# Building a Nanobody Against a Calponin-Homology Domain

One leucine on a loop of this target touches three different side chains of the nanobody and offers its backbone to a fourth. That makes it a good landmark for a site that mixes greasy patches with charged ones. The target is a calponin-homology (CH) domain-containing protein from the nematode order Rhabditida; CH domains are best known from proteins that bind actin. Every structure and every binding outcome below is computed, and none has been measured.

Target: MAARTNMFKQMDRVNSSTSPRLMNPNSIKDALLRWVQSRIQGYPNVNVTNFSSSWADGMAFCALIHRFAPDAFDFNKLDAKNRRQNFELAFRVAEEHGICPLLEVDDMILMGDRPDWKCVFTYVQCFYKQFRDHP

Starting nanobody: QVQLQESGGGLVQAGGSLRLSCAASGSLDDMISVGWYRQAPGKQRELVAVILVGGTGYADSVKGRFTISRDNAKNTVYLQMDSLRPEDTAVYYCNARLWSSPGERYWGQGTQVTVSS

In silico complex, binder last:
């Protein structure tokens, strides 16, 4: 799990850096956000604009894993109001497809409408690493 | 791997306060999350407060009354419990999840909190 601290340290260093770099931390976040948006294009009622509130009802996690595992469940039967069920489904299917289980359903529910963005960002990076070569 | 040791439980009158401590054998920097769970007799264990890298969360039943915090120098996570009610009576457990072993959960032994009316 060395990746948990390297990205955060890289982001912190670039934000305070006095040297030109290939990418700053905001560019890395923006690139990952655009990758997510591209992958889940066409999923109804899912609008990802950040790494916190956009993920609070679990629908974005469901859309993202469903894009890469479309036979795992029927996305159209999901309801944004069923937050716990959405997290349980997404995290279970993601782990079955090789995604490191960094997030816990109980934690996400307790965070309410403002999940910890650093933890969500790190978890979504795992999706990118796993699926970056996927059509 | 980590060992967790809870302390600070006891008997308190309704309206009173207690501070629980969860001392970790390792650095808090390795923790994805530290949570306080509680289990009342005949009930399922429930998460009441959690602290992550950049935020905290609380169950509705304790919002405004409980505060989770951490002291990195002491490798300790605290639960300050104010305005205690008899329904807060439970065994309180500290739980940690680590970056170095994602998917595993580490529990302390628990500490009893009893709130008398």
């Amino acid at each position: 799990m060395a990746a948990r601290t390297n990205m955060f340290k890289q982001m912190d260093r670039v934000n305070s850096s006095t040297s030109p770099r290939l990418m700053n931390p905001n560019s890395i976040k923006d690139a990952l956000l655009r990758w997510v948006q591209s992958r889940i294009q066409g999923y109804p009622n899912v609008n990802v604009t950040n790494f916190s509130s956009s993920w609070a009802d679990g629908m974005a996690f469901c859309a993202l894993i469903h894009r890469f595992a479309p036979d795992a469940f029927d996305f159209n039967k999901l309801d944004a109001k069923n937050r716990r069920q959405n997290f349980e489904l997404a995290f279970r299917v993601a782990e079955e497809h090789g995604i490191c289980p960094l997030l816990e359903v109980d934690d996400m529910i307790l965070m309410g409408d403002r999940p910890d963005w650093k933890c969500v960002f790190t978890y979504v990076q795992c999706f990118y690493k796993q699926f970056r070569d996927h059509p | 791997q980590v060992q967790l040791q809870e302390s600070g439980g006891g008997l308190v009158q309704a309206g009173g306060s207690l501070r629980l401590s969860c001392a970790a054998s390792g650095s808090l920097d390795d923790m994805i999350s530290v949570g306080w769970y509680r289990q009342a007799p005949g009930k399922q264990r429930e998460l009441v407060a959690v602290i992550l890298v950049g935020g905290t969360g609380y169950a509705d039943s304790v919002k405004g009354r409980f505060t989770i915090s951490r002291d990195n120098a002491k490798n300790t996570v605290y639960l300050q419990m104010d305005s205690l009610r008899p329904e807060d009576t439970a065994v309180y457990y500290c739980n940690a999840r680590l970056w170095s072993s994602p998917g595993e959960r580490y529990w302390g032994q628990g500490t009893q909190v009893t709130v008398s009316s």

Residues are numbered sequentially along each chain as shown, not by an antibody scheme.

The landmark is the target's Leu102. The binder's Ile32 (CDR1), Trp99 and Pro102 (both CDR3) rest against it, while the side chain of Arg97 (CDR3) hydrogen-bonds to its backbone. Nearby, the binder's Arg97 and Arg105 both reach the target's Glu104. On the other side of the site, CDR2 covers the target's Leu110, Met111, Asp116 and Cys119. Each mutant below is compared with the best design so far, beginning with this one.

## 1. Glycine 103 to glutamate

The model's verdict on the glycine 103 to glutamate mutant is detrimental, with a large predicted loss. The starting design stays the best so far. Gly103, in CDR3, makes only slight contact with the target's Pro101. Glu103 sits more fully against that proline, but it also brings a negative charge near the target's Glu95. Repulsion between the two acids is a likely reason for the loss. Elsewhere, the binder's Pro102 gains contact with Pro101, and its Leu52 loses Met111.

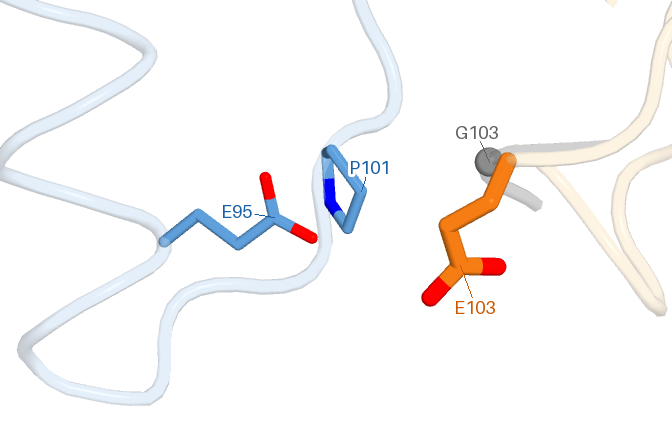
Close-up of glycine 103 to glutamate, with the old side chain in gray, the new one in orange and the target's Glu95 and Pro101 in blue. Here and below, any dashes link polar atoms that lie close in one sampled model; the text goes by what most predictions agree on, which may be fewer bonds.

## 2. Valine 50 to isoleucine

Per the model, valine 50 to isoleucine probably impairs recognition of the target, and severely, so the best design so far is unchanged. Val50 is a CDR2 residue lying against the target's Leu110. With isoleucine there, the model no longer settles on a convincing placement of the binder, so there are no new contacts to interpret. The two side chains are equally greasy and differ mainly in size, which suggests there is little spare room at this spot.

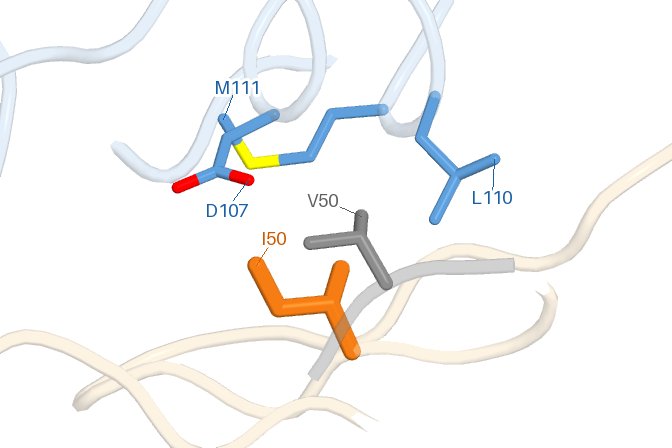
Close-up of valine 50 to isoleucine, with the target's Asp107, Leu110 and Met111.

## 3. Proline 102 to isoleucine

Here proline 102 to isoleucine lowers predicted binding by a wide margin, and the best design so far stands. The contacts at this CDR3 position do not explain it: Ile102 touches the target's Cys100 and Leu102 just as Pro102 did. The changes lie elsewhere. The binder's Arg97 gains a salt bridge with Glu104, but Ile32 loses Leu102, Val53 loses Cys119, and the backbone of Gly55 loses its hydrogen bond to Asp116. Those scattered losses may account for the drop.

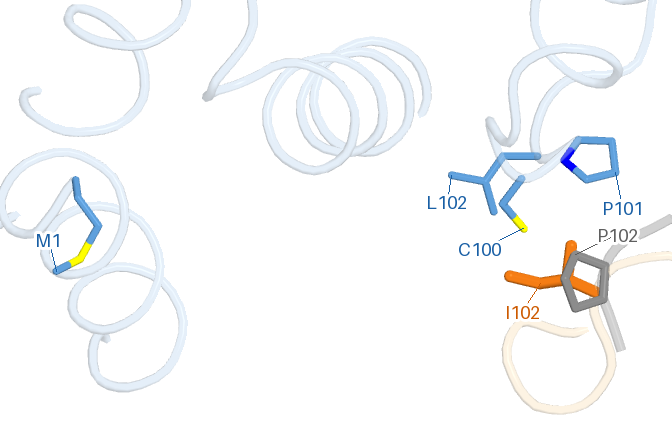
Close-up of proline 102 to isoleucine, with the target's Met1, Cys100, Pro101 and Leu102.

## 4. Arginine 97 to phenylalanine

Arginine 97 to phenylalanine in the binder is expected to lower affinity for the target greatly, and it is not carried forward. The side chain of Arg97, in CDR3, hydrogen-bonds to the target's backbone at Pro101 and Leu102 and lies along Glu104. With phenylalanine, the model finds no binding arrangement it trusts. An uncharged aromatic ring can neither make those hydrogen bonds nor pair with an acid, which probably matters here.

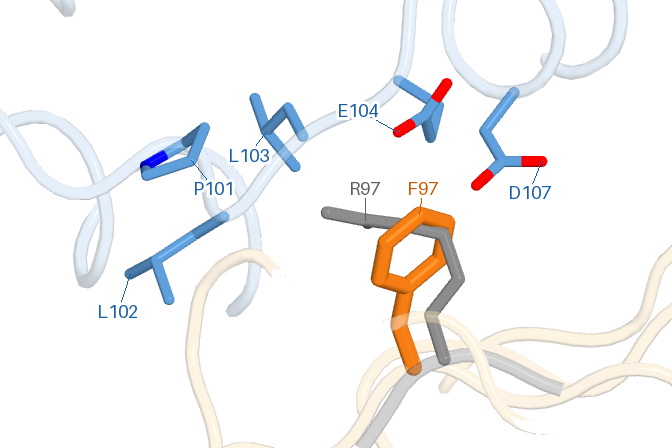
Close-up of arginine 97 to phenylalanine, with the target's Pro101, Leu102, Leu103, Glu104 and Asp107.

## 5. Glycine 55 to arginine

The model's verdict on the glycine 55 to arginine mutant is beneficial, a plain predicted gain, and it becomes the best design so far. Gly55, in CDR2, offers only its backbone, hydrogen-bonded to the target's Asp116. Arg55 keeps that bond and adds a side chain that lies against Arg114 and Asp116 and hydrogen-bonds to the backbone of Arg114. The two arginines are close enough to repel, but the attraction to Asp116 and the added polar contact probably outweigh that.

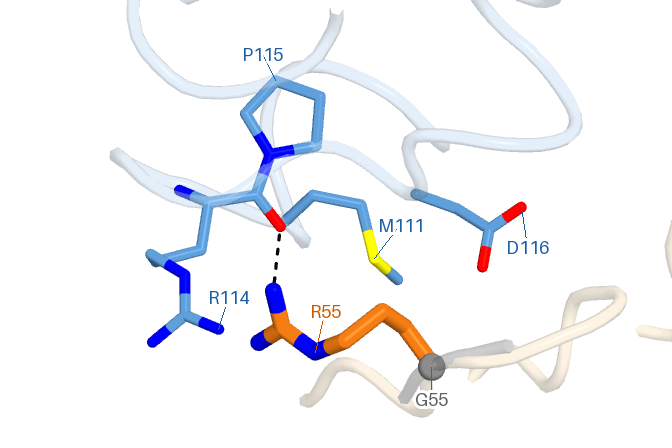
Close-up of glycine 55 to arginine, with the target's Met111, Arg114, Pro115 and Asp116.

## 6. Valine 53 to aspartate

Per the model, valine 53 to aspartate probably impairs recognition of the target, with a large loss, so the Arg55 design remains the best so far. Val53, in CDR2, rests against the target's Lys118 and Cys119. Asp53 forms a salt bridge with Lys118, which looks attractive in isolation. It also puts a negative charge close to the target's Asp116, and that repulsion may cost more than the salt bridge returns.

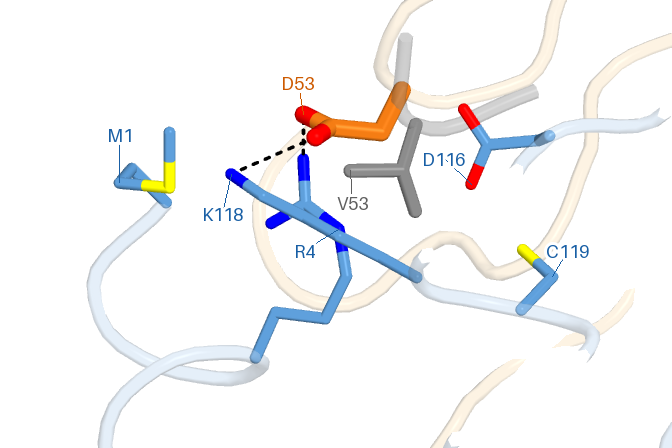
Close-up of valine 53 to aspartate, with the target's Met1, Arg4, Asp116, Lys118 and Cys119.

## 7. Glycine 57 to lysine

Here glycine 57 to lysine lowers predicted binding sharply, and the best design so far is kept. Gly57, near the end of CDR2, only grazes the target's Leu110 and Met111. Once lysine replaces it, the model has no placement it is sure of. Glycine has no side chain and lysine has a long one, so a lack of room beside those two target residues is a reasonable inference.

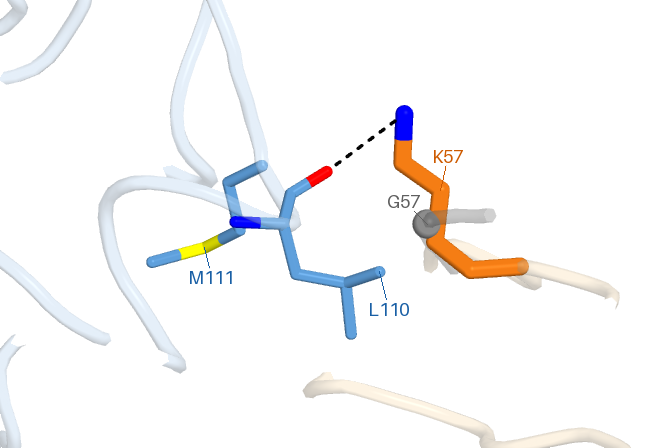
Close-up of glycine 57 to lysine, with the target's Leu110 and Met111.

## 8. Serine 100 to phenylalanine

Serine 100 to phenylalanine in the binder is expected to lower affinity for the target, a plain loss, and it is dropped. Ser100, in CDR3, has only a faint contact with the target's Met1. The much larger Phe100 finds no lasting contact at all. Next door, the binder's Trp99 loses its contact with the target's Arg4, although Arg105 gains one with Glu104. The disturbance to Trp99 may contribute to the loss.

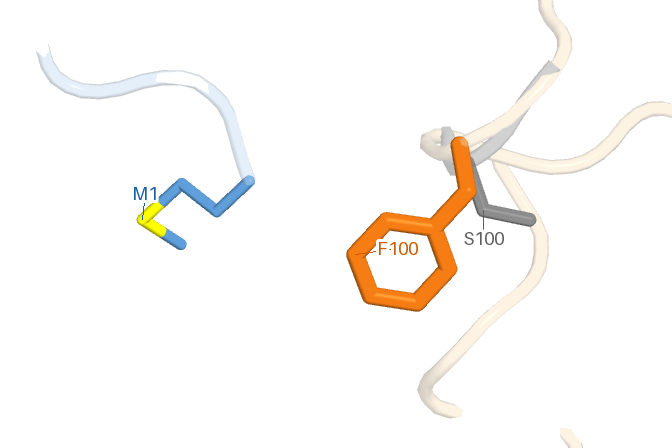
Close-up of serine 100 to phenylalanine, with the target's Met1.

## 9. Arginine 97 to lysine

The model's verdict on the arginine 97 to lysine mutant is beneficial, again a plain predicted gain, and it becomes the best design so far. In the Arg55 design, the side chain of Arg97 hydrogen-bonds to the backbone of the target's Leu102 and lies against Glu104. Lys97 bonds to the backbone of Pro101 instead, touches both Leu102 and Glu104, and forms a salt bridge with Glu104. The binder's Arg105 also settles against that acid. Keeping a positive charge beside Glu104 probably helps.

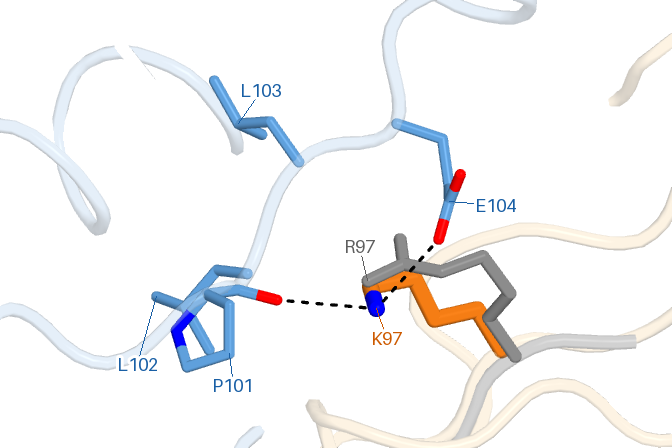
Close-up of arginine 97 to lysine, with the target's Pro101, Leu102, Leu103 and Glu104.

## 10. Valine 53 to glycine

Per the model, valine 53 to glycine probably enhances recognition of the target, a plain gain, and it becomes the best design so far. The contacts do not readily explain this. Val53 rests against the target's Lys118 and Cys119, whereas Gly53 has only slight contact with Asp116 and Cys119. The backbone of Arg55 also loses its hydrogen bond to Asp116. The one listed gain is the binder's Val50 reaching the target's Asp107. Perhaps a side chain at position 53 takes up room that is better left free.

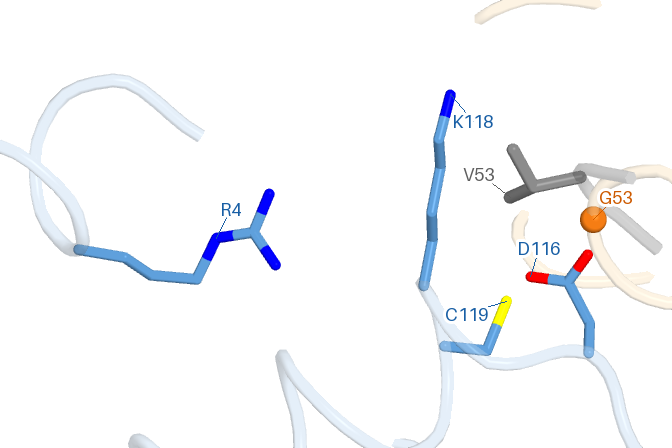
Close-up of valine 53 to glycine, with the target's Arg4, Asp116, Lys118 and Cys119.

## 11. Arginine 55 to tryptophan

Here arginine 55 to tryptophan lowers predicted binding by a wide margin, so Arg55 stays in the best design so far. Its side chain bonds to the backbone of the target's Arg114 and lies against Arg114 and Asp116. Trp55 turns to Leu110 and Met111 instead. The binder's Leu52 gains Asp107, but Ser33 loses its hydrogen bond to Asp107, Tyr37 loses its own to Asp106, and Leu47 loses contact with Asp106. A bulky, uncharged ring seems a poor replacement for arginine beside Asp116.

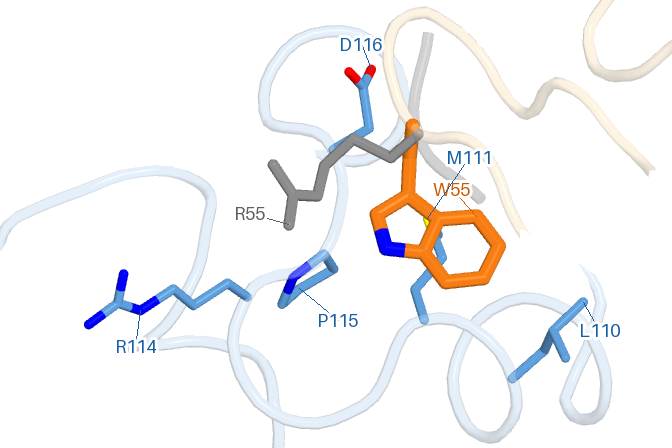
Close-up of arginine 55 to tryptophan, with the target's Leu110, Met111, Arg114, Pro115 and Asp116.

## 12. Valine 50 to tyrosine

Valine 50 to tyrosine in the binder is expected to lower affinity for the target severely, and the best design so far is unchanged. Val50 now touches the target's Asp107 as well as Leu110. With tyrosine, the model cannot place the binder with any assurance. Tyrosine is far larger than valine, and this result fits the earlier isoleucine mutant: both suggest a position with little tolerance for extra size.

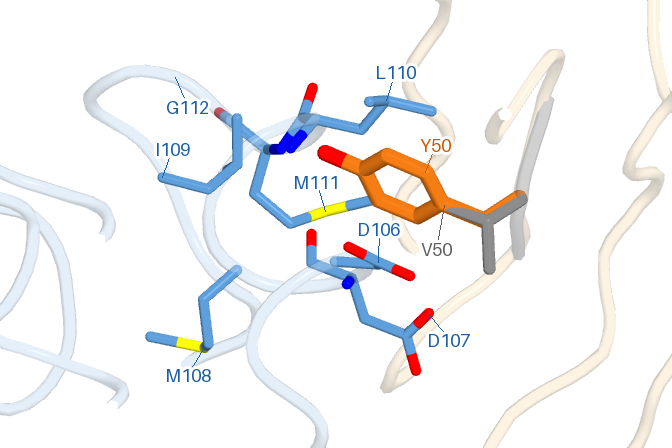
Close-up of valine 50 to tyrosine, with the mutant laid onto the earlier design's pose beside the target's Asp106, Asp107, Met108, Ile109, Leu110, Met111 and Gly112.

## 13. Threonine 56 to methionine

The model's verdict on the threonine 56 to methionine mutant is inconsequential: predicted binding is about the same, and the substitution is not carried forward. Thr56, in CDR2, brushes the target's Met111, and Met56 does no more. The longer, greasier side chain finds no additional contact, which fits the flat outcome.

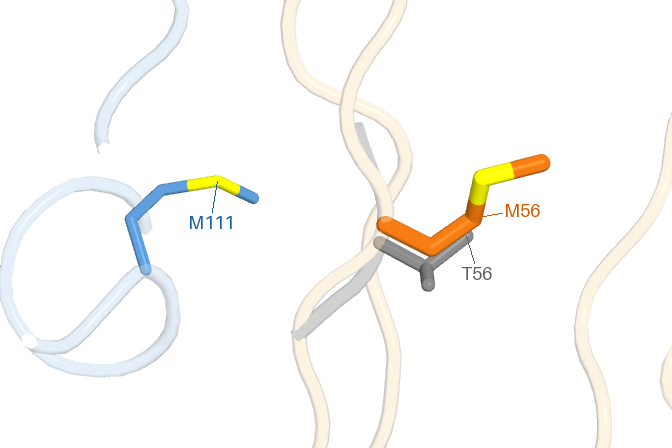
Close-up of threonine 56 to methionine, with the target's Met111.

## 14. Leucine 52 to glycine

Per the model, leucine 52 to glycine probably impairs recognition of the target, with a large loss, so Leu52 stays. This CDR2 leucine covers the target's Met111, Asp116 and Cys119. Gly52 retains only faint contact with the first two. The binder's Val50 gains Met111 and Lys97 gains a salt bridge with Asp107, but Lys97 loses both its bond to the Pro101 backbone and its contact with Leu102, and Tyr37 loses its bond to Asp106. Removing a greasy side chain from the middle of CDR2's contacts is the likeliest cause.

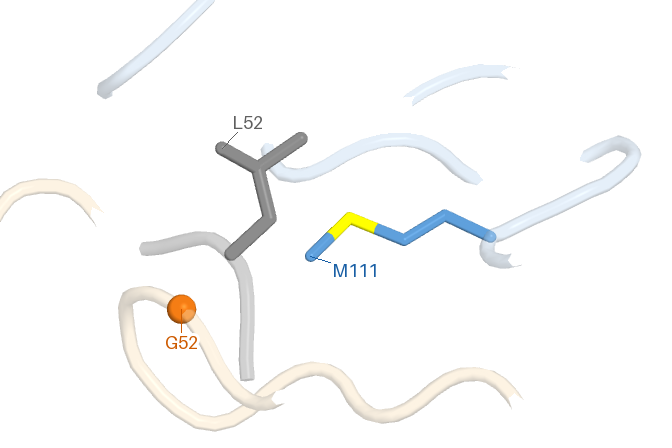
Close-up of leucine 52 to glycine, with the old binder laid onto the new pose beside the target's Met111.

## 15. Lysine 97 to glutamine

Here lysine 97 to glutamine lowers predicted binding, a plain loss, and the best design so far keeps its lysine. Gln97 still hydrogen-bonds to the backbone of the target's Pro101 and still lies against Glu104. What disappears is the contact with Leu102 and the salt bridge with Glu104. Glutamine is polar but neutral, so the missing positive charge is a probable reason.

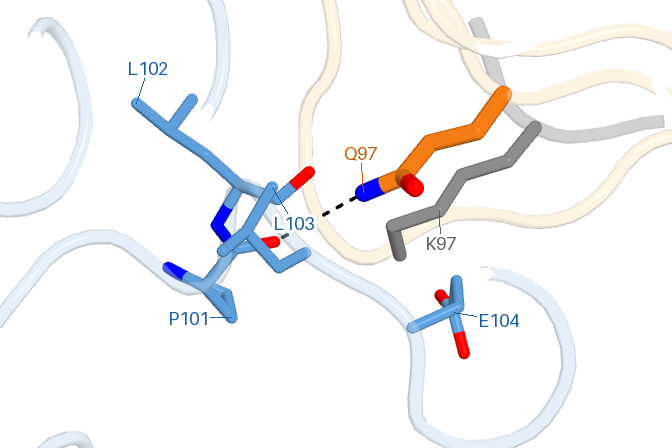
Close-up of lysine 97 to glutamine, with the target's Pro101, Leu102, Leu103 and Glu104.

## 16. Glycine 103 to leucine

Glycine 103 to leucine in the binder is expected to leave affinity for the target about the same, and the best design so far is kept. Leu103 rests against the target's Pro101, where Gly103 made only slight contact, yet this brings no predicted benefit. Unlike the glutamate tried here earlier, leucine carries no charge to clash with Glu95, which may be why it is tolerated.

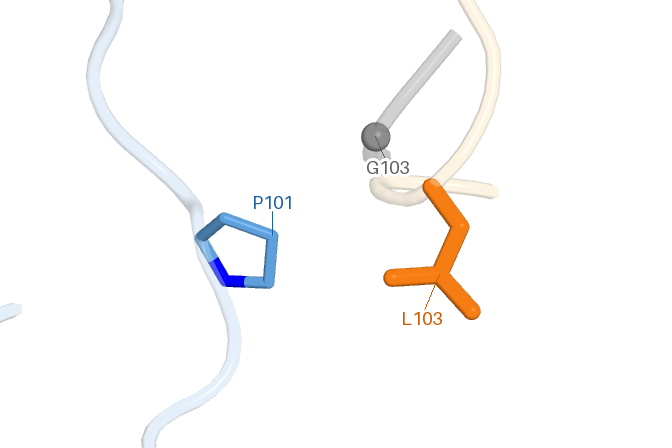
Close-up of glycine 103 to leucine, with the target's Pro101.

## 17. Glycine 57 to isoleucine

The model's verdict on the glycine 57 to isoleucine mutant is detrimental, with a large predicted loss, and Gly57 stays. Ile57 does gain contact with the target's Leu110 and Met111. The binder's Leu52 and Lys97 also gain Asp107, and Pro102 gains Pro101. Against that, Ser33 loses its bond to Asp107, Tyr37 its bond to Asp106, and Leu47 its contact with Asp106. As with lysine, added bulk at position 57 seems to be the problem, here perhaps by shifting its neighbors.

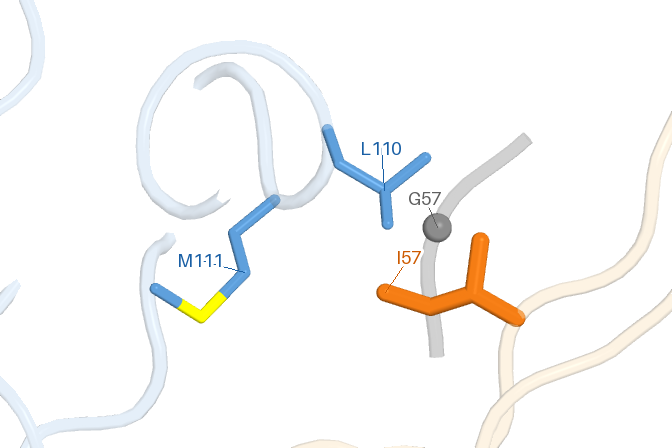
Close-up of glycine 57 to isoleucine, with the target's Leu110 and Met111.

## The best design overall

The best design overall is the valine 53 to glycine mutant, which also carries arginine 55 and lysine 97. It is predicted to bind far better than the starting nanobody, and the model is confident of its interface.

Final nanobody: QVQLQESGGGLVQAGGSLRLSCAASGSLDDMISVGWYRQAPGKQRELVAVILGGRTGYADSVKGRFTISRDNAKNTVYLQMDSLRPEDTAVYYCNAKLWSSPGERYWGQGTQVTVSS

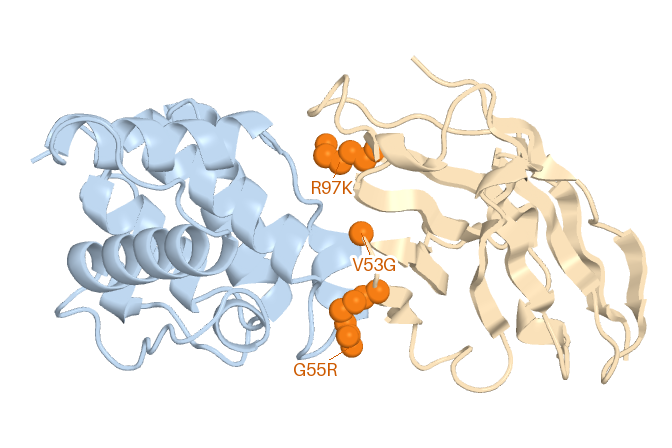
The whole final complex, with the target in pale blue, the binder in pale orange and the side chains that differ from the start as orange spheres.

## What this target wants from a binder

The predictions favor a positive charge at binder position 97, facing the target's Glu104. Lysine does better than arginine, neutral glutamine does worse than lysine, and phenylalanine fares very poorly. Arg105 also pairs with Glu104, though no substitution tests it.

In CDR2, they favor arginine at 55, beside the target's Asp116 and the backbone of Arg114, over both glycine and tryptophan. Position 52 wants a greasy side chain against Met111 and Cys119; leucine serves, and glycine does not. Position 50 favors compact valine near Leu110, since isoleucine and tyrosine both fail. Glycine is favored at 57, where lysine and isoleucine both cost a great deal. Glycine also does best at 53, although the contacts leave the reason unclear.

In CDR3, proline is preferred over isoleucine at 102, and small serine over phenylalanine at 100. Position 103 accepts glycine or leucine but not glutamate, and position 56 appears indifferent to threonine or methionine. Around the target's Leu102, the binder's Ile32 and Trp99 supply greasy contact, while Ser33 and Tyr37 hydrogen-bond to Asp107 and Asp106. Those roles are read from the modelled contacts alone.

What to avoid follows from the same predictions: negative charge near the target's Glu95 or Asp116, and extra bulk at positions 50 and 57. A new local contact is also weak evidence by itself. Asp53 gains a salt bridge and Ile57 gains greasy contact, yet both are predicted to bind far worse.